Client: The target is DNA-directed RNA polymerase subunit delta from Spiroplasma: MQNETLIEIAYSFLCKKEKSSFNEIWTHVKKQCNISKENEEKFAGELYTGMILNANFFLKNDKFWYKRSEVSLEEIKEQLTRVEIPSNKEDE

The starting nanobody, numbered sequentially like the target: QVQLQESGGGLVQPGGSLRLSCAASGSTMRLVIYGWYRQPPGKQREWVATIYLDGMTRYADSVKGRFAISRDNAKNTVYLQMNDLKPEDTAVYYCNAYTLYDSSWGQGTQVTVSS

Backbone model:
């Protein structure tokens, strides 16, 4: 199953909702793609990383996924400035 | 390139508890997914638990209700709390972590559950 197919199914599901948890999205995708139990963790990981990289998805601090088009620019900027940066100790 | 180091393994009696730790270093990228796997003696490596960036967790049926995975992003560390341990939990436990572009494995820590 190509990653793009999983992403398309995930986005179609998300479009029917205001927001969704990853578990809800994954449950839908798994069912739609008949993903075998042996491959579940592989494809769940691929979907999750694909959603992080995909411009149509946005993960808010409430831990729900939203359509990027429905998240205000103001909130996007606020979340980017609140993201913890692993190392901010420049030459200390 | 992320480097992972497990610790906390050891010998424990049935019914006992252990807490495994996996410290990540060497990456400038945020780690997206952590997982624990185990390899019992003479068997293939099997999935145990996964924790995602948003804090969602998933568990193998054999450990559900007994094991808990957690992460501390400030320390780049993932934990596996193992309770009510059974002899069949005996294995080398490996942590695994994903960035957006690659994944890494630790070297493993031995857990032995025996009376």
């Amino acid at each position: 199953m190509q990653n793009e197919t999983l992403i398309e199914i995930a986005y179609s599901f998300l479009c029917k909702k205001e927001k969704s948890s990853f578990n809800e999205i994954w449950t839908h995708v798994k069912k739609q793609c008949n993903i075998s139990k042996e491959n579940e963790e592989k494809f769940a990981g691929e979907l999750y990383t694909g959603m992080i990289l995909n411009a149509n998805f946005f993960l808010k601090n409430d831990k729900f996924w939203y359509k990027r088009s429905e998240v205000s620019l103001e909130e996007i900027k606020e979340q980017l400035t609140r993201v913890e940066i692993p190392s901010n100790k420049e030459d200390e | 390139q992320v480097q992972l180091q497990e610790s906390g393994g050891g010998l424990v009696q049935p019914g006992g508890s252990l807490r495994l730790s996996c410290a990540a270093s060497g990456s400038t990228m945020r780690l997206v997914i952590y997982g624990w796997y185990r390899q019992p003696p003479g068997k293939q490596r099997e999935w145990v638990a996964t924790i995602y960036l948003d804090g969602m967790t998933r568990y193998a049926d054999s450990v559900k209700g007994r094991f808990a995975i957690s992460r501390d992003n400030a320390k780049n560390t993932v934990y596996l709390q193992m309770n009510d341990l059974k002899p069949e939990d005996t294995a080398v436990y490996y942590c695994n972590a994903y960035t957006l572009y690659d994944s890494s494995w630790g070297q493993g820590t031995q857990v032995t559950v025996s009376s």

Consultant: All structures and binding effects here come from computation, not measurement.

Client: The first candidate is L53F+R58L, in CDR2. Binder L53 packs on target Y48, while R58 forms a salt bridge with target E41 and sits near the like-charged K30. How does it fare?

Consultant: It ranks worse than the start, which remains our reference, the best design so far. No reliable binding pose emerges. The bulkier ring or the lost salt bridge could be responsible.

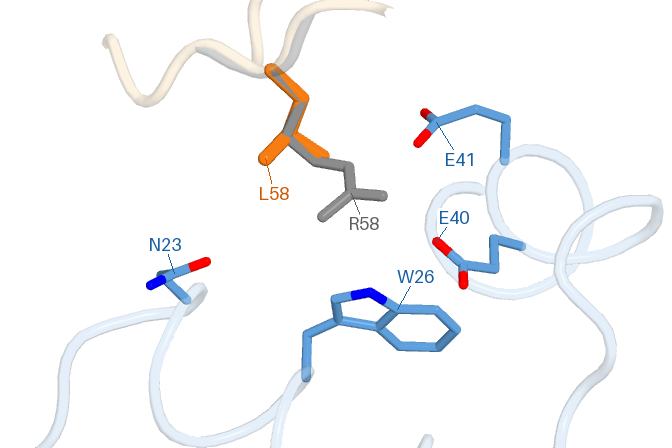
R58L laid onto the earlier pose near target N23, W26, E40 and E41, with the old side chain gray, the new orange and the target's residues blue. Dashes in these pictures mark polar contacts in a single prediction; the discussion ignores those that don't recur across predictions.

Client: What about I33M+G55D? I33, in CDR1, rests against target G45 and Y48; G55 has no steady contact.

Consultant: This ranks worse, with an uncertain pose. Flexible methionine may fit less snugly than branched isoleucine, but the swaps cannot be separated.

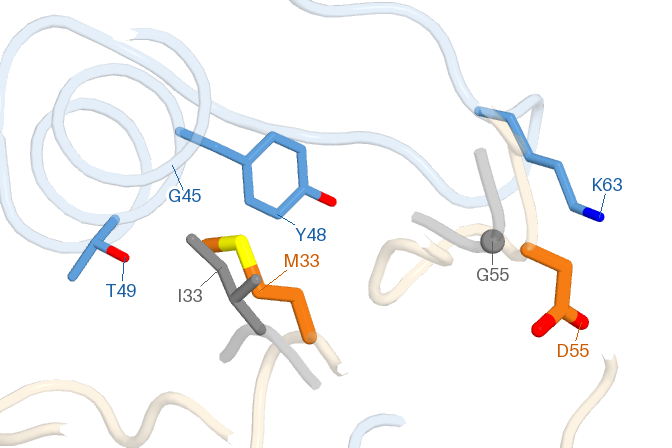
I33M+G55D with target G45, Y48, T49 and K63.

Client: In D54E+M56P, D54 lies against target L59 and K63, and M56 against target F22.

Consultant: The pair ranks worse and cannot be placed with confidence. Glutamate may reach too far, or proline may distort CDR2.

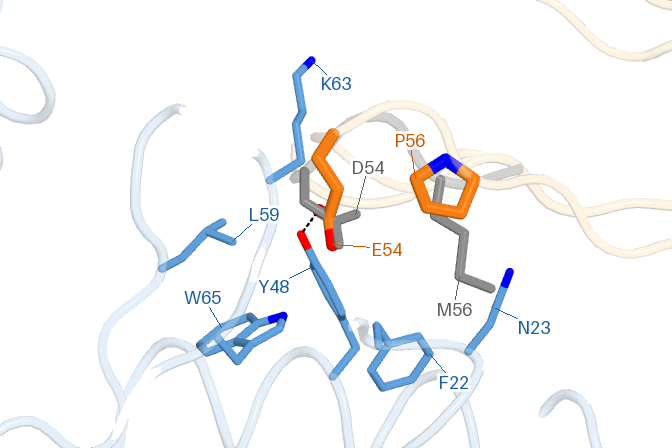
D54E+M56P with target F22, N23, Y48, L59, K63 and W65.

Client: And T50G alone? T50 hydrogen-bonds to target E41.

Consultant: Removing that side chain ranks worse and leaves no dependable pose. The hydroxyl probably matters, though glycine could also loosen the binder's strand.

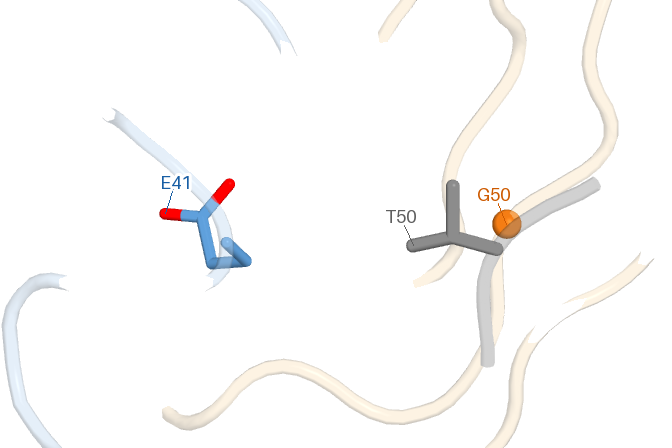
T50G beside target E41.

Client: T50V+L100G changes that threonine along with L100, which packs from CDR3 onto the target's I52 and L53.

Consultant: It ranks worse, and its placement is unclear. Valine keeps threonine's shape but cannot hydrogen-bond, and glycine gives up leucine's hydrophobic contact. Either loss might be enough.

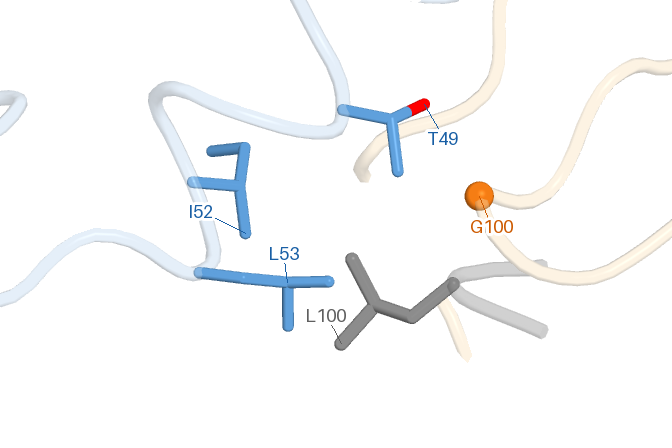
L100G with target T49, I52 and L53.

Client: How about M29S+M56S? M29 makes no steady contact, and M56 packs on target F22.

Consultant: This ranks better and becomes the reference. S29 still has no steady contact, and S56 only grazes target F22 and N23. The pose shifts: binder D54 gains a hydrogen bond to target W65, and R58 no longer sits near target K30. A smaller residue at 56 may let CDR2 settle differently, though S29 could contribute.

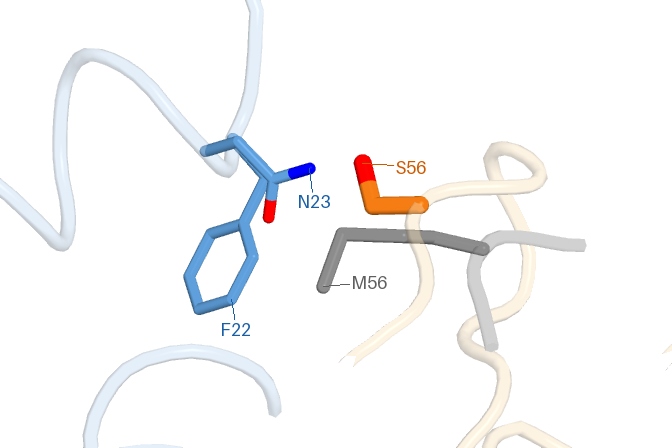
M56S with target F22 and N23.

Client: What does V32L do? V32, in CDR1, packs on target Y48.

Consultant: The candidate ranks worse, without a trustworthy pose. Both side chains are hydrophobic, so leucine's extra length or different branching is the likely problem.

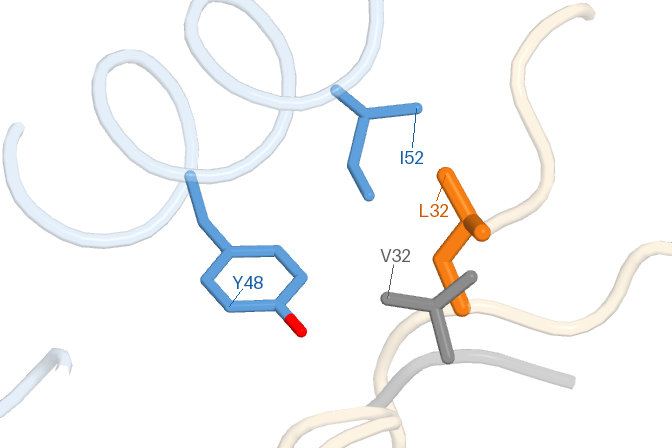
V32L with target Y48 and I52.

Client: T57L replaces a threonine that just brushes target N23.

Consultant: The ranking is about the same, so we keep T57. L57 hydrogen-bonds to N23 through its backbone, which needs no particular side chain, while binder V32 loses its packing on target Y48.

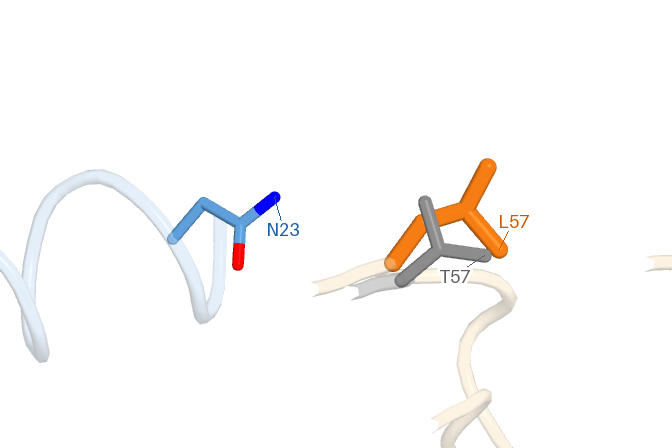
T57L beside target N23.

Client: And L53A+T57L? That combines the same swap near target N23 with a change to the binder leucine on Y48.

Consultant: That ranks far worse, and no convincing pose is found. Since T57L alone makes little difference, L53A is the likely cause. Alanine is probably too short to cover the tyrosine ring.

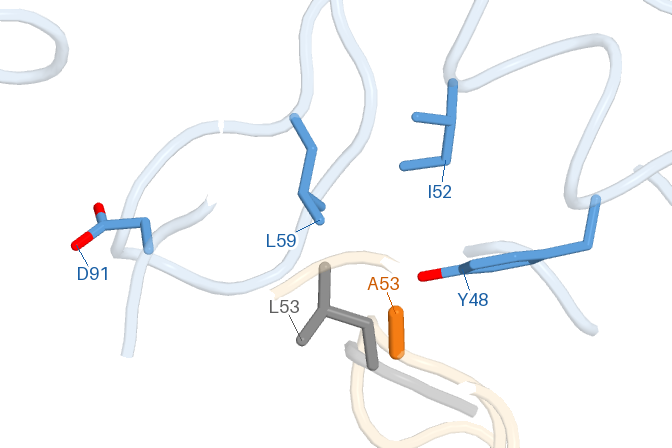
L53A laid onto the earlier pose, with target Y48, I52, L59 and D91.

Client: R30S changes a CDR1 arginine with no steady target contact.

Consultant: It ranks about level with the reference and is not kept. Serine finds no steady partner either, so this position seems to contribute little here.

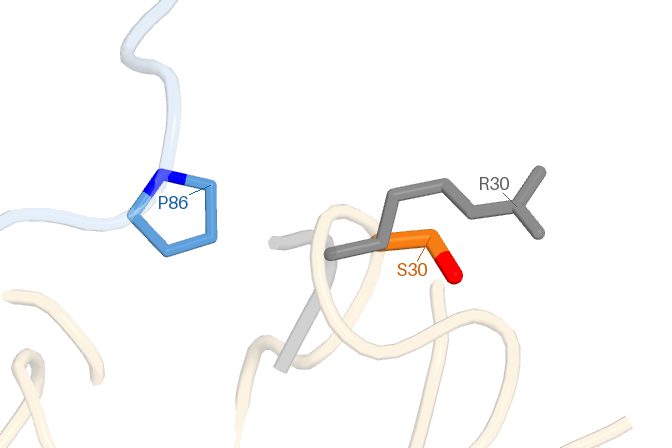
R30S near target P86.

Client: In Y52M+R58N, Y52 packs on target F22 and Y48, and R58 now forms salt bridges with both E40 and E41.

Consultant: Together they rank far worse, with no clear pose. The binder gives up a ring between two target aromatics and a charge beside two glutamates, and I cannot apportion the cost.

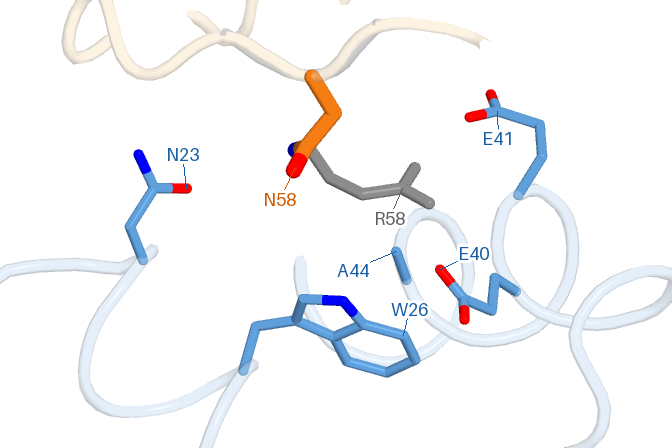
R58N laid onto the earlier pose, with target N23, W26, E40, E41 and A44.

Client: What about G55D+R58L? G55 still lacks a steady contact, and R58 has those two salt bridges.

Consultant: This ranks far better, giving us a new reference. L58 packs on target W26, and D55 lightly touches target K63. Binder S56 gains a hydrogen bond to N23 and framework D61 meets target K37, while V32 loses Y48. Covering tryptophan with leucine may be worth more than exposed salt bridges, and aspartate suits a nearby lysine, but neither swap is isolated. Both appear earlier in pairs that rank worse, so partner swaps or the shifted pose probably matter.

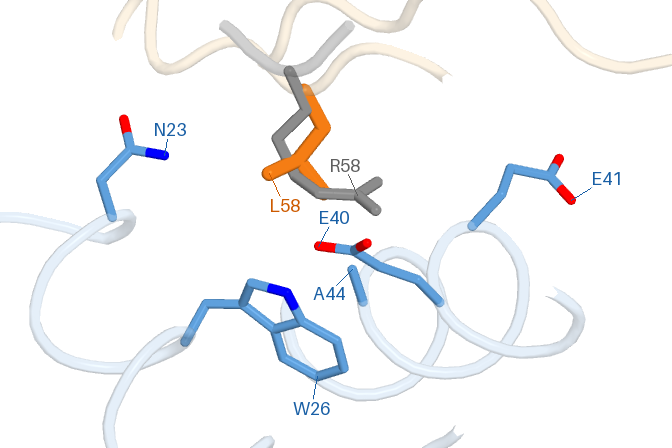
R58L with target N23, W26, E40, E41 and A44.

Client: Y98R is in CDR3, where the tyrosine has no steady contact with the target.

Consultant: Arginine ranks better and joins the reference. It only skims target G45 and T49, while binder S56 adds a hydrogen bond to the backbone of N23. The gain may be indirect, since arginine's own contacts hardly explain it.

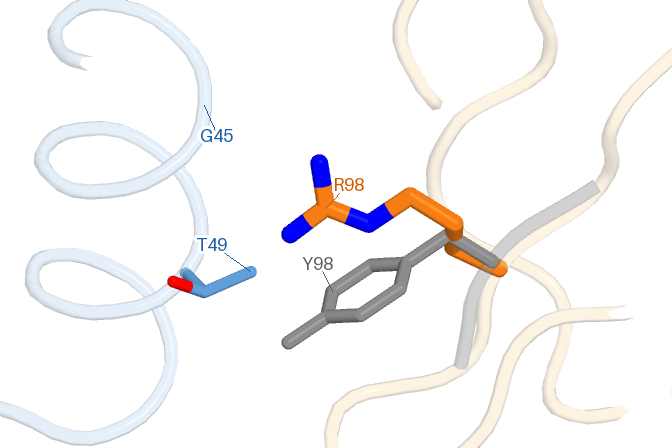
Y98R with target G45 and T49.

Client: And D55Q+Y101F? D55 is in light contact with target K63, and Y101 with the target's L53.

Consultant: The result ranks far worse, and the pose becomes unreliable. Such faint contacts explain little. The lost negative charge near K63 may matter, as may the tyrosine's hydroxyl.

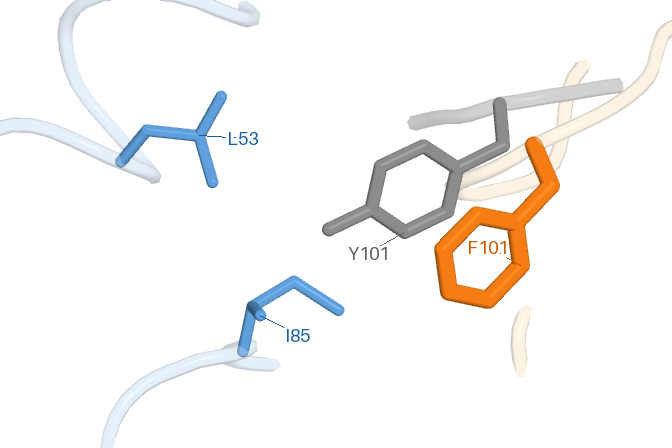
Y101F laid onto the earlier pose, with target L53 and I85.

Client: D55W+L58R changes that aspartate by K63 and restores arginine where L58 packs on target W26 and E40.

Consultant: It ranks far worse. W55 packs on K63, and R58 lies against target E40 and A44, forming a salt bridge with E40. However, the W26 packing goes, as do both hydrogen bonds from binder S56 to N23. Those seem to be worth more than the new contacts, although the blame could lie with either swap.

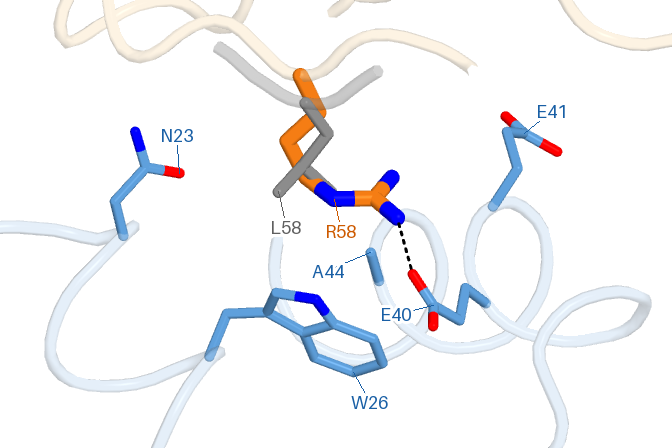
L58R with target N23, W26, E40, E41 and A44.

Client: What of I33M+L53K? I33 packs on target Y48. Binder L53 packs on Y48 and L59, and its backbone hydrogen-bonds to Y48.

Consultant: This one ranks far worse and has no credible pose. Lysine brings a charge to a hydrophobic contact, which is probably costly, and methionine may disturb the same patch.

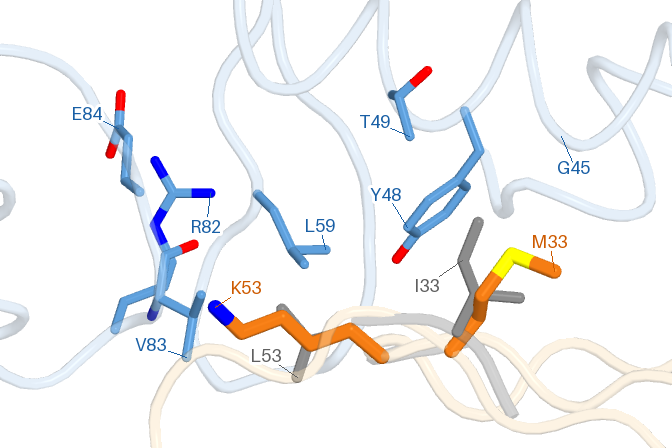
L53K+I33M laid onto the earlier pose, with target G45, Y48, T49, L59, R82, V83 and E84.

Client: Which design is best overall?

Consultant: The one carrying M29S+G55D+M56S+R58L+Y98R. It ranks far better than the start, and its interface is predicted with confidence: QVQLQESGGGLVQPGGSLRLSCAASGSTSRLVIYGWYRQPPGKQREWVATIYLDDSTLYADSVKGRFAISRDNAKNTVYLQMNDLKPEDTAVYYCNARTLYDSSWGQGTQVTVSS

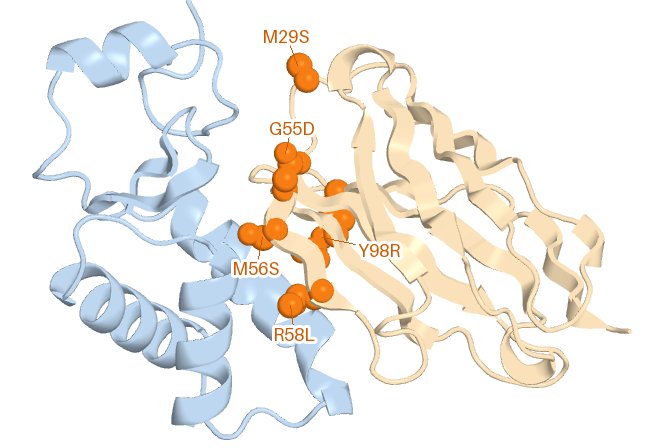
The final complex, with the target pale blue, the binder pale orange and side chains that differ from the start as orange spheres.

Client: So what does this target want from a binder?

Consultant: The predictions favor close hydrophobic packing around target Y48, supplied by binder I33, L53 and the ring of Y52, which also meets F22. Beside them, V32 covers target I52, and L100 covers the target's T49, I52 and L53.

Along CDR2, they favor aspartate at 54 to hydrogen-bond with target W65, another at 55 near K63, a small polar serine at 56 for N23, and leucine at 58 against W26. Support for these comes from paired swaps, whereas arginine at 98 helps on its own. The framework contributes too: Y37 hydrogen-bonds to target E41, W47 packs on it, and D61 forms a salt bridge with K37. Binder R30 ends up paired with target E90, though replacing it earlier changes little.

The predictions argue against shrinking binder L53, enlarging V32 or reducing T50 to glycine and, less directly, against a charge at 53 or losing the ring at 52. Avoid choosing position 58 for salt bridges alone: despite the neighboring glutamates, the best-ranked designs put a hydrophobic side chain there.